# Designing a minibinder for a barstar domain protein

The binder covers an acidic, partly aromatic surface of helices and loops on a barstar (barnase inhibitor) domain-containing protein from Odoribacter splanchnicus.

Target sequence: MKNLEFLNFPQSYQPDNAFVVHISGVHNKRELLTKLSQKLLFPNYFGFNWDALWDVLCDFEWIEDYHIVLIHDDLPALEKEDLRIYLQILDDAVEEWRAWNGEKRHNLEVVFSADSKELITELS

Starting minibinder, 78 residues: QLLEELRRARSPEGIYQFMQRYGADEFPNPEVREEYRELRRMFRELKKEYGLEEAYRRIAPYAEAVIRLYEAAEAAAQ

Predicted structure:
Amino acid sequence: MKNLEFLNFPQSYQPDNAFVVHISGVHNKRELLTKLSQKLLFPNYFGFNWDALWDVLCDFEWIEDYHIVLIHDDLPALEKEDLRIYLQILDDAVEEWRAWNGEKRHNLEVVFSADSKELITELS
Amino acid sequence: QLLEELRRARSPEGIYQFMQRYGADEFPNPEVREEYRELRRMFRELKKEYGLEEAYRRIAPYAEAVIRLYEAAEAAAQ
Repeated sequence: MKNLEFLNFPQSYQPDNAFVVHISGVHNKRELLTKLSQKLLFPNYFGFNWDALWDVLCDFEWIEDYHIVLIHDDLPALEKEDLRIYLQILDDAVEEWRAWNGEKRHNLEVVFSADSKELITELS
Repeated sequence: QLLEELRRARSPEGIYQFMQRYGADEFPNPEVREEYRELRRMFRELKKEYGLEEAYRRIAPYAEAVIRLYEAAEAAAQ
């Protein structure tokens, strides 16, 4: 995972000129998708599945801010395969915005706690 | 029926909403599933480059091909 950032104090990270969201205390996939939907303001037709998540993370047409920052104050307590899928989607979404050759309407930054780095690295 | 909903999704907003509602794993036939994954990828990239309306215009022939593949798969299963 080359596009995920790790900070010692993610809860204190408040970058200027950005749409910043924090998530924490996630215990399963449905709770994760629900919190993401609420905090990132996903459209009401969001389907609560991994493909839907990938699509909305590559869209953000409903958010005016150029910079969008998703901060995980703690690691979502997902089953191992779900966590692997989630992390891959996040890494790919950051790369998609960074590598886009057309008009860039957004940039996505994804942050985890440094405490999560070893486990996340092993899952990649 | 998933096929009927896909047939009704012959519009820019319709196909986008269909793709939000139904991930690739909803498609039981492996060949249809894989072509649907490719359709999703193409639409996502075209939407980012050209916007919703133009993206649909460009993928509409491929979306029709996926519908026909699904119809053939349904017929073979009967």

Binder helix 2 lies against target Tyr45 and Ala52, while helix 3 runs past target Asp51, Asp55 and Asp59 toward Trp97 and Trp100. Structures and binding outcomes alike are computed predictions, with no experimental measurements behind them. Each variant is built from and compared with the working design, the best so far, and all substitutions are in the binder.

## R40K, R44K and E49I

Problem: Is this variant worse at binding than the starting design?

Solution: Yes, it is predicted to be far worse. Originally, binder Arg40 and Arg44 form salt bridges with target Asp55, and Glu49 rests on target Trp100. The variant cannot be placed reliably, so no single substitution can be blamed.

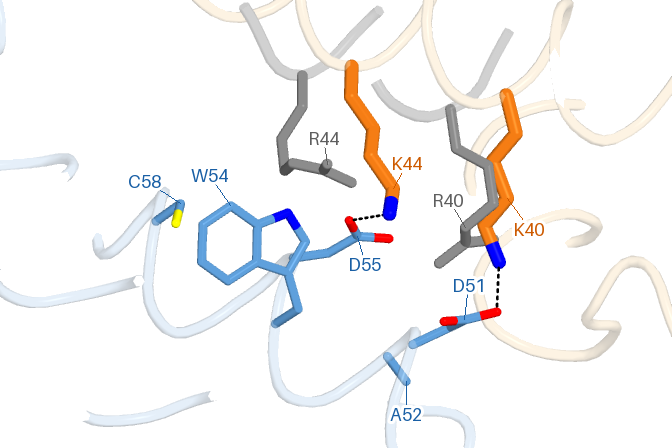
R40K and R44K beside target Asp51, Trp54 and Asp55, with old side chains gray, new ones orange and target residues blue. Throughout, dashed lines are the polar contacts of just the one model drawn; some don't hold up in repeat predictions, and the text doesn't count them.

## Q17F

Problem: Would the Q17F variant outcompete the working design?

Solution: Plausibly yes: predicted binding improves, and Q17F is kept. Both side chains lie against target Tyr45, but phenylalanine probably offers that ring a better nonpolar partner. Binder Arg44 also gains a salt bridge to target Glu96.

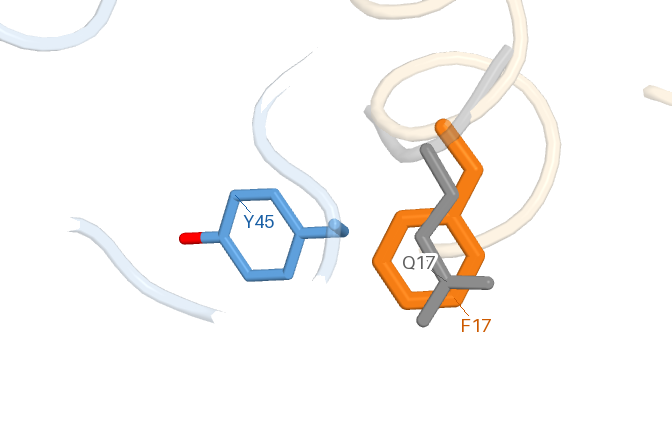
Q17F beside target Tyr45.

## E49K and P61A

Problem: Assess whether E49K with P61A damages binding.

Solution: It doesn't; predicted binding is stable, though neither substitution is kept. Binder residue 49 touches target Trp100 with either charge, and residue 61 makes no lasting contact. Elsewhere, losses including the salt bridges to target Glu96 may be offset by new bonds to target Glu61 and Cys58.

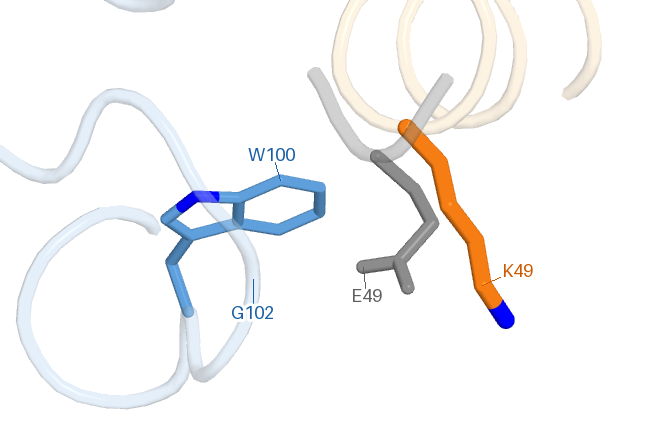
E49K beside target Trp100 and Gly102.

## K48W

Problem: Explain whether the K48W variant gains or loses affinity.

Solution: It loses much of its predicted affinity. Binder Lys48 pairs with target Glu96 and lies along Trp97 and Trp100; with tryptophan, no dependable complex emerges. A bulky neutral ring probably fits poorly where a slender, charged chain sits.

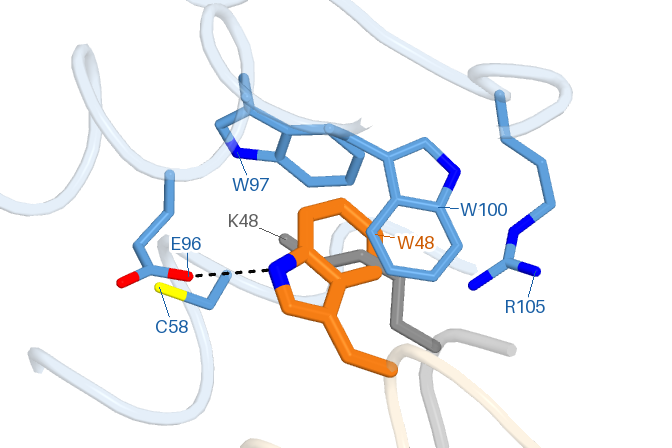
K48W beside target Glu96, Trp97 and Trp100.

## E49K

Problem: Does E49K alone bring about stronger binding?

Solution: No; modelled binding about matches the working design, which stays. Contact with target Trp100 survives the charge reversal. Binder Lys48 again loses its salt bridge to target Glu96, suggesting that this bridge is dispensable.

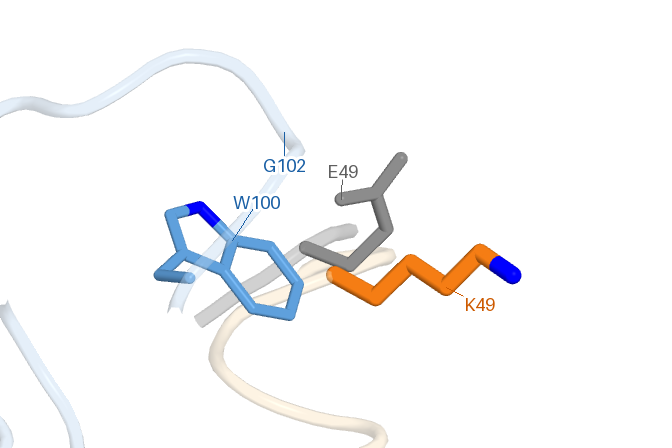
E49K near target Trp100 and Gly102.

## Q20I

Problem: Is the Q20I variant worse at binding than the working design?

Solution: Yes, far worse in the prediction. Binder Gln20 hydrogen-bonds to the backbone of target Gly47 and Ala52. Isoleucine touches target Tyr45, Asp55 and Val56, but bonds to Gly47 only through its own backbone. Nonpolar contact apparently cannot replace the side-chain amide.

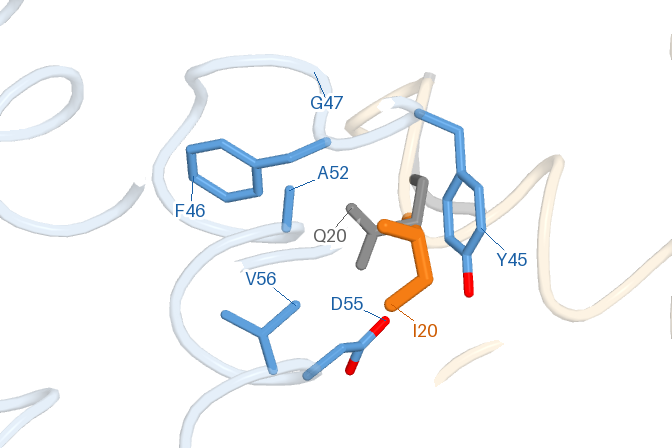
Q20I among target Tyr45, Gly47, Ala52 and Val56.

## Y16V and G23H

Problem: Would this variant outcompete the working design?

Solution: No, it is expected to lose badly. Binder Tyr16 touches target Tyr45 and hydrogen-bonds to Asp59, while binder Gly23 grazes target Asn49 and Asp51. The variant's placement is uncertain; lost tyrosine contacts, a crowded loop or both could be responsible.

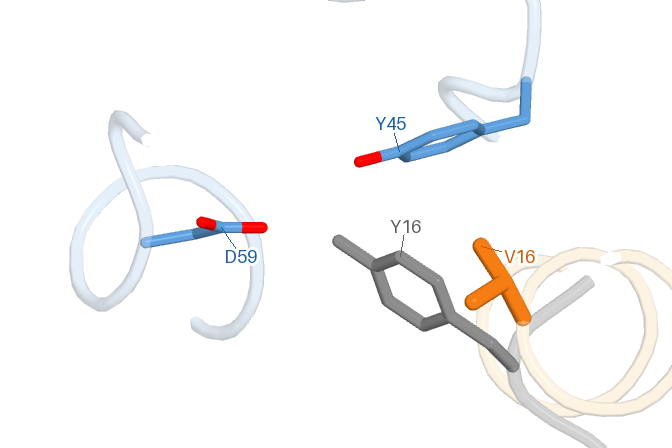
Y16V beside target Tyr45 and Asp59.

## K48A

Problem: Assess whether K48A damages binding.

Solution: It does; predicted binding suffers greatly. Alanine still touches target Trp100 but loses Glu96, Trp97 and Arg105. Since the Glu96 bridge seems dispensable and tryptophan also fares badly, lysine's long, flexible shape may be what matters.

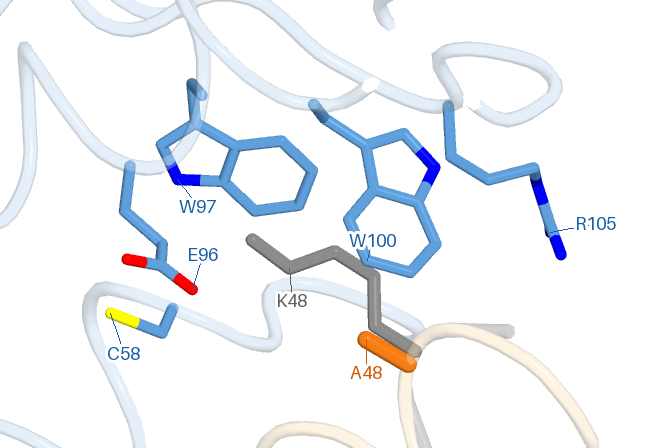
K48A beside target Glu96, Trp97, Trp100 and Arg105.

## G23K

Problem: Explain whether the G23K variant gains or loses affinity.

Solution: Computed affinity falls sharply, leaving no trustworthy bound structure. The glycine's faint contacts with target Asn49 and Asp51 do not explain this. The binder loop may need glycine's backbone freedom or small size, which would also fit the G23H-containing variant.

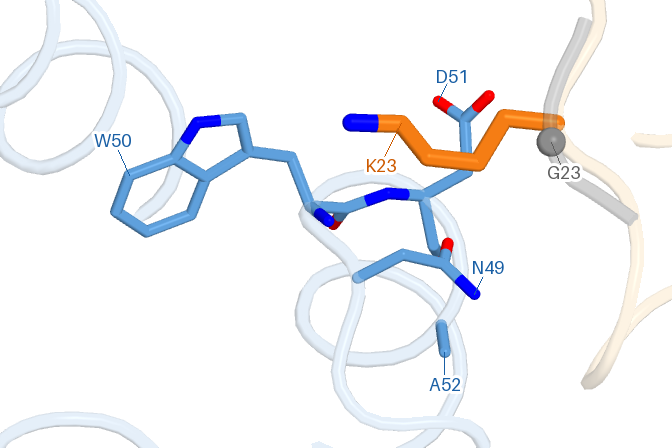
G23K laid onto the earlier design's pose, near target Asn49, Trp50 and Asp51.

## R44K

Problem: Does R44K bring about stronger binding?

Solution: No, predicted binding weakens greatly. Binder Arg44 rests on target Trp54 and Cys58 and pairs with Asp55 and Glu96, whereas the lysine variant finds no convincing fit. Charge alone seems insufficient: arginine's flat guanidinium group probably supplies packing and hydrogen-bond geometry that lysine lacks.

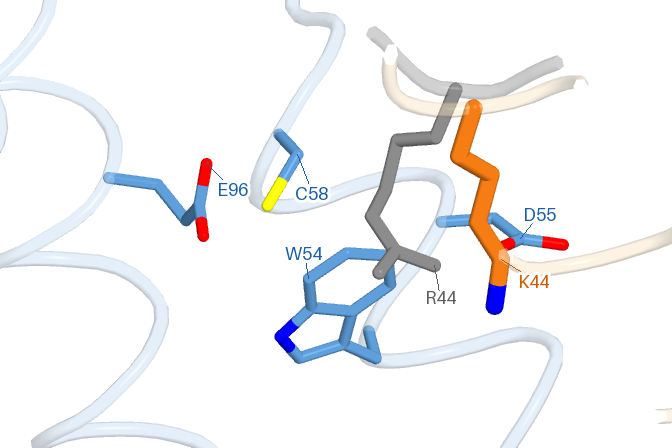
R44K among target Trp54, Asp55, Cys58 and Glu96.

## L2I and Y16Q

Problem: Is this variant worse at binding than the working design?

Solution: No, it is predicted to be far better, and both substitutions are kept. Binder Gln16 still touches target Tyr45 but gives up the hydrogen bond to Asp59, and binder Glu45 gains contact with target Trp100. Binder residue 2 makes no lasting contact either way, so Y16Q is the likelier cause, although it is not tested alone.

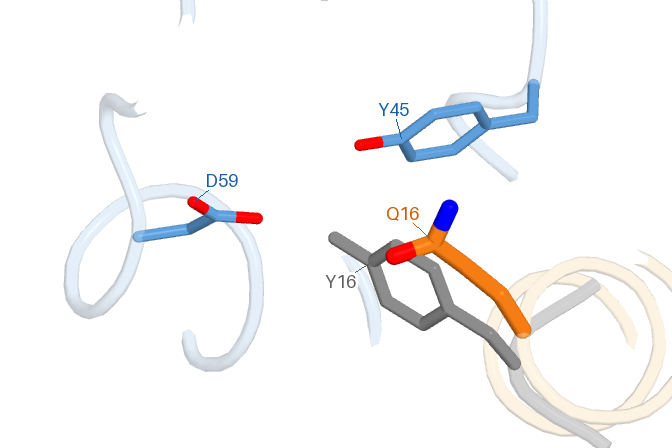
Y16Q beside target Tyr45 and Asp59.

## R40W

Problem: Would the R40W variant outcompete the working design?

Solution: No, it is predicted to lose by a wide margin. Tryptophan touches target Asp51 and Asp55 but lacks arginine's hydrogen bond to the Asp51 backbone and salt bridge to Asp55. Binder Arg44 loses its Asp55 bridge too. Binder Gln20 and Lys47 take up bonds to that aspartate, apparently without compensating.

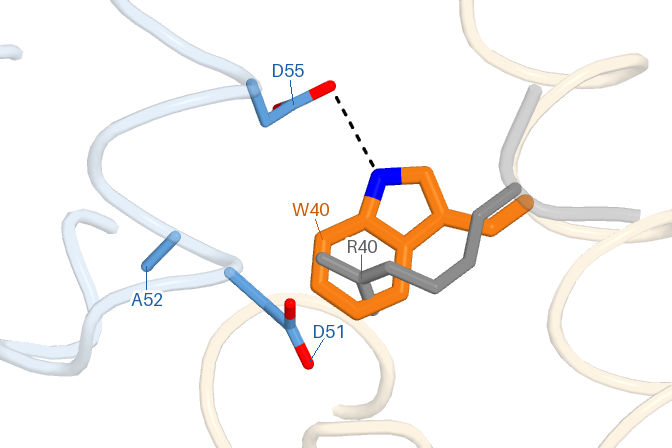
R40W beside target Asp51, Ala52 and Asp55.

## N29T and I59T

Problem: Assess whether N29T with I59T damages binding.

Solution: It doesn't; computed binding holds steady, and the working design is unchanged. Neither binder position, in a loop and helix 4 respectively, engages the target before or after. New polar contacts from binder Lys47 and Lys48 bring no evident gain.

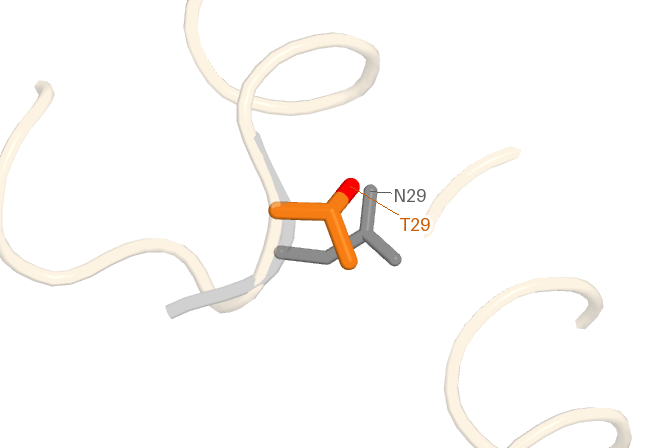
N29T, with no target residue close enough to draw.

## Q20W and A24Y

Problem: Explain whether this variant gains or loses affinity.

Solution: It loses predicted affinity heavily and has no reliable placement. Binder Gln20's side-chain hydrogen bonds are removed, and binder Ala24's backbone bond to target Asp51 may be disturbed. Either large ring could crowd the interface.

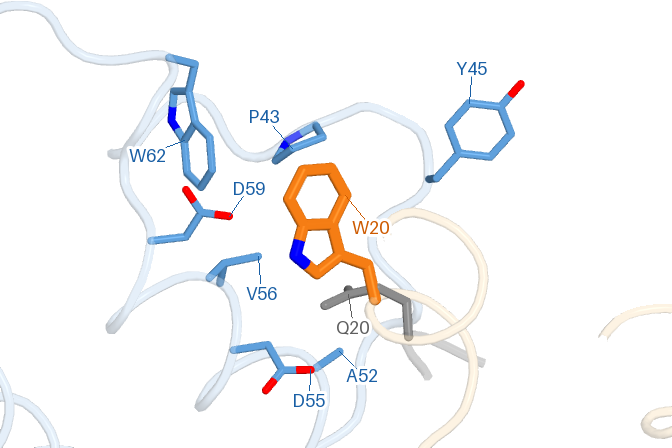
Q20W among target Tyr45, Ala52, Asp55 and Val56.

## Q20T and R40F

Problem: Do Q20T and R40F bring about stronger binding?

Solution: No, modelled binding is much weaker, with no credible complex. Threonine is probably too short to reach the backbone of target Gly47 and Ala52, and phenylalanine cannot form a salt bridge with target Asp55. Their effects cannot be separated.

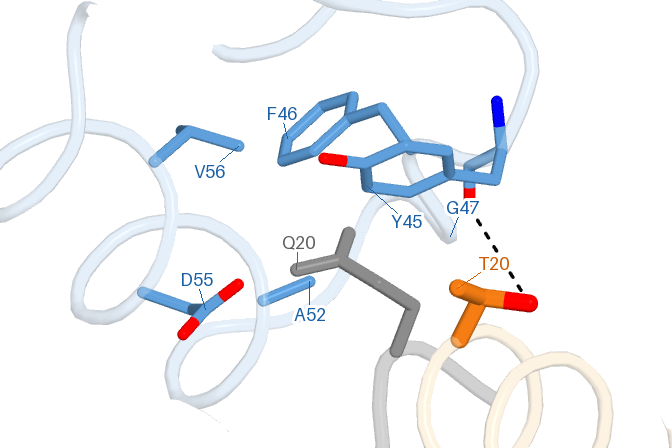
Q20T among target Tyr45, Phe46, Gly47 and Ala52.

## Q20F and R44A

Problem: Is this variant worse at binding than the working design?

Solution: Yes, it is computed to be far worse, and its position on the target is unresolved. It sacrifices both binder Gln20's amide and binder Arg44's reach to target Trp54, Asp55 and Cys58. Either loss might suffice.

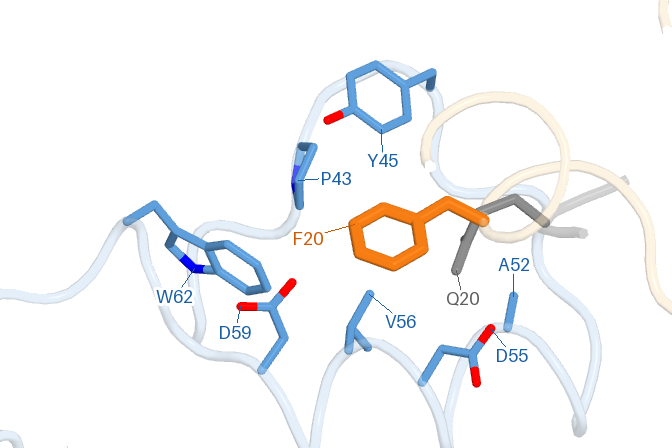
Q20F among target Tyr45, Ala52, Asp55 and Val56.

## Q16G, A24L and R44V

Problem: Would this variant outcompete the working design?

Solution: No, it is expected to fall far behind. Binder Gly16 loses target Tyr45, while binder Leu24 keeps the backbone bond to target Asp51 and adds packing. Binder Val44 touches target Trp54 and Cys58 but loses Asp55. That missing salt bridge is a plausible cause, though glycine may also destabilize helix 2.

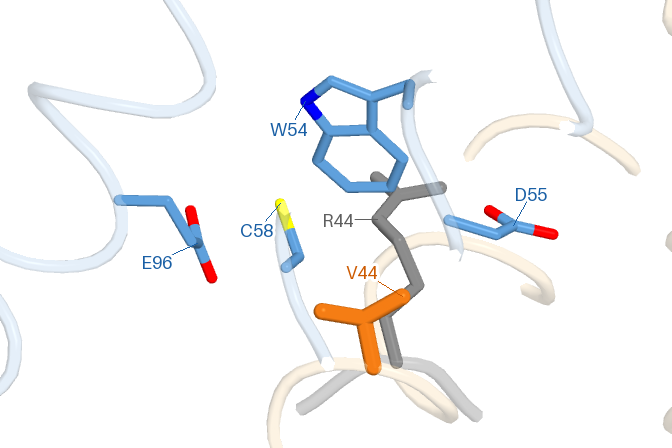
R44V beside target Trp54, Asp55 and Cys58.

## M19L, F27M and L46A

Problem: Assess whether these substitutions damage binding.

Solution: They don't; predicted binding improves, and all three are kept. Binder residue 19 only brushes target Asp55 before and after, and residues 27 and 46 make no lasting contact. Binder Lys47 gains bonds to target Tyr45 and Glu61, but these also appear without benefit with N29T and I59T, so the contacts leave the gain unexplained.

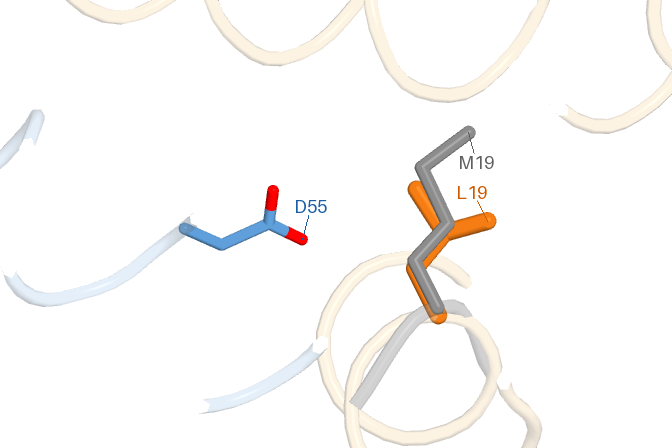
M19L beside target Asp55.

## I59T

Problem: Explain whether the I59T variant gains or loses affinity.

Solution: Neither; predicted affinity is about conserved, and I59T is not kept. Binder residue 59 stays off the interface. Binder Lys48 gains contact with target Cys58, while binder Phe17 loses target Tyr45, suggesting that this ring contact is not essential.

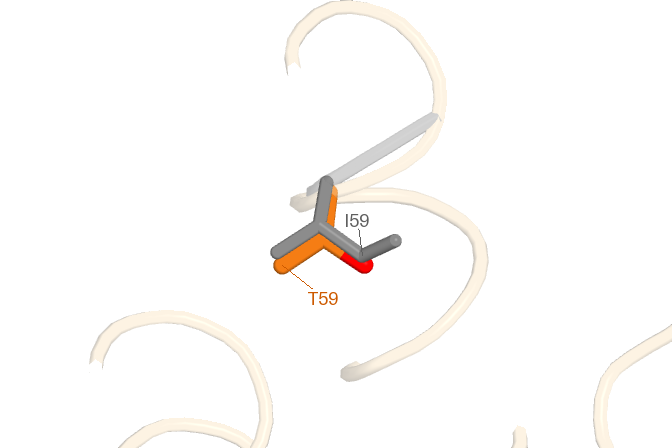
I59T, with no target residue close enough to draw.

## The resulting design

The best design carries L2I, Y16Q, Q17F, M19L, F27M and L46A. It is predicted to bind far better than the start, through a confidently modelled interface.

Final sequence: QILEELRRARSPEGIQFFLQRYGADEMPNPEVREEYRELRRMFREAKKEYGLEEAYRRIAPYAEAVIRLYEAAEAAAQ

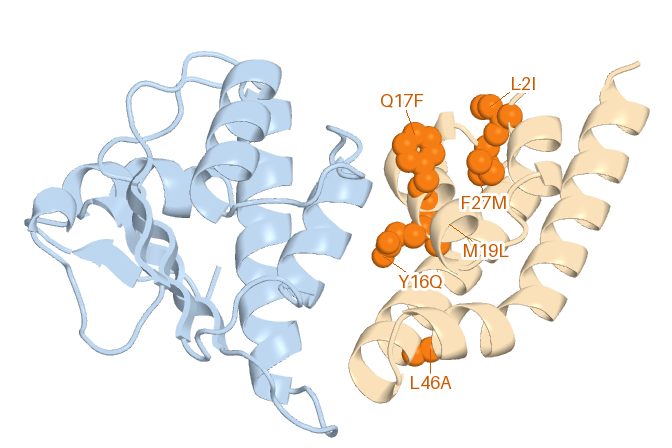
The final complex, with the target pale blue, the binder pale orange and changed side chains as orange spheres.

## What this target wants

The predictions favor long, positive side chains along binder helix 3: Arg40 against target Asp51 and Asp55, Arg44 against Trp54, Asp55 and Cys58, and Lys48 along Trp97 and Trp100. Binder Lys47 pairs with target Asp59 and Glu61, though no variant tests it. On binder helix 2, they favor Gln20 for bonding to the target backbone, with Phe17 and probably Gln16 against target Tyr45.

The predictions disfavor replacing binder Gln20, Arg40, Arg44 or Lys48, even with lysine at position 44, and putting a large side chain on Gly23. They tolerate the substitutions tried at binder positions 29, 59 and 61, and either charge at 49.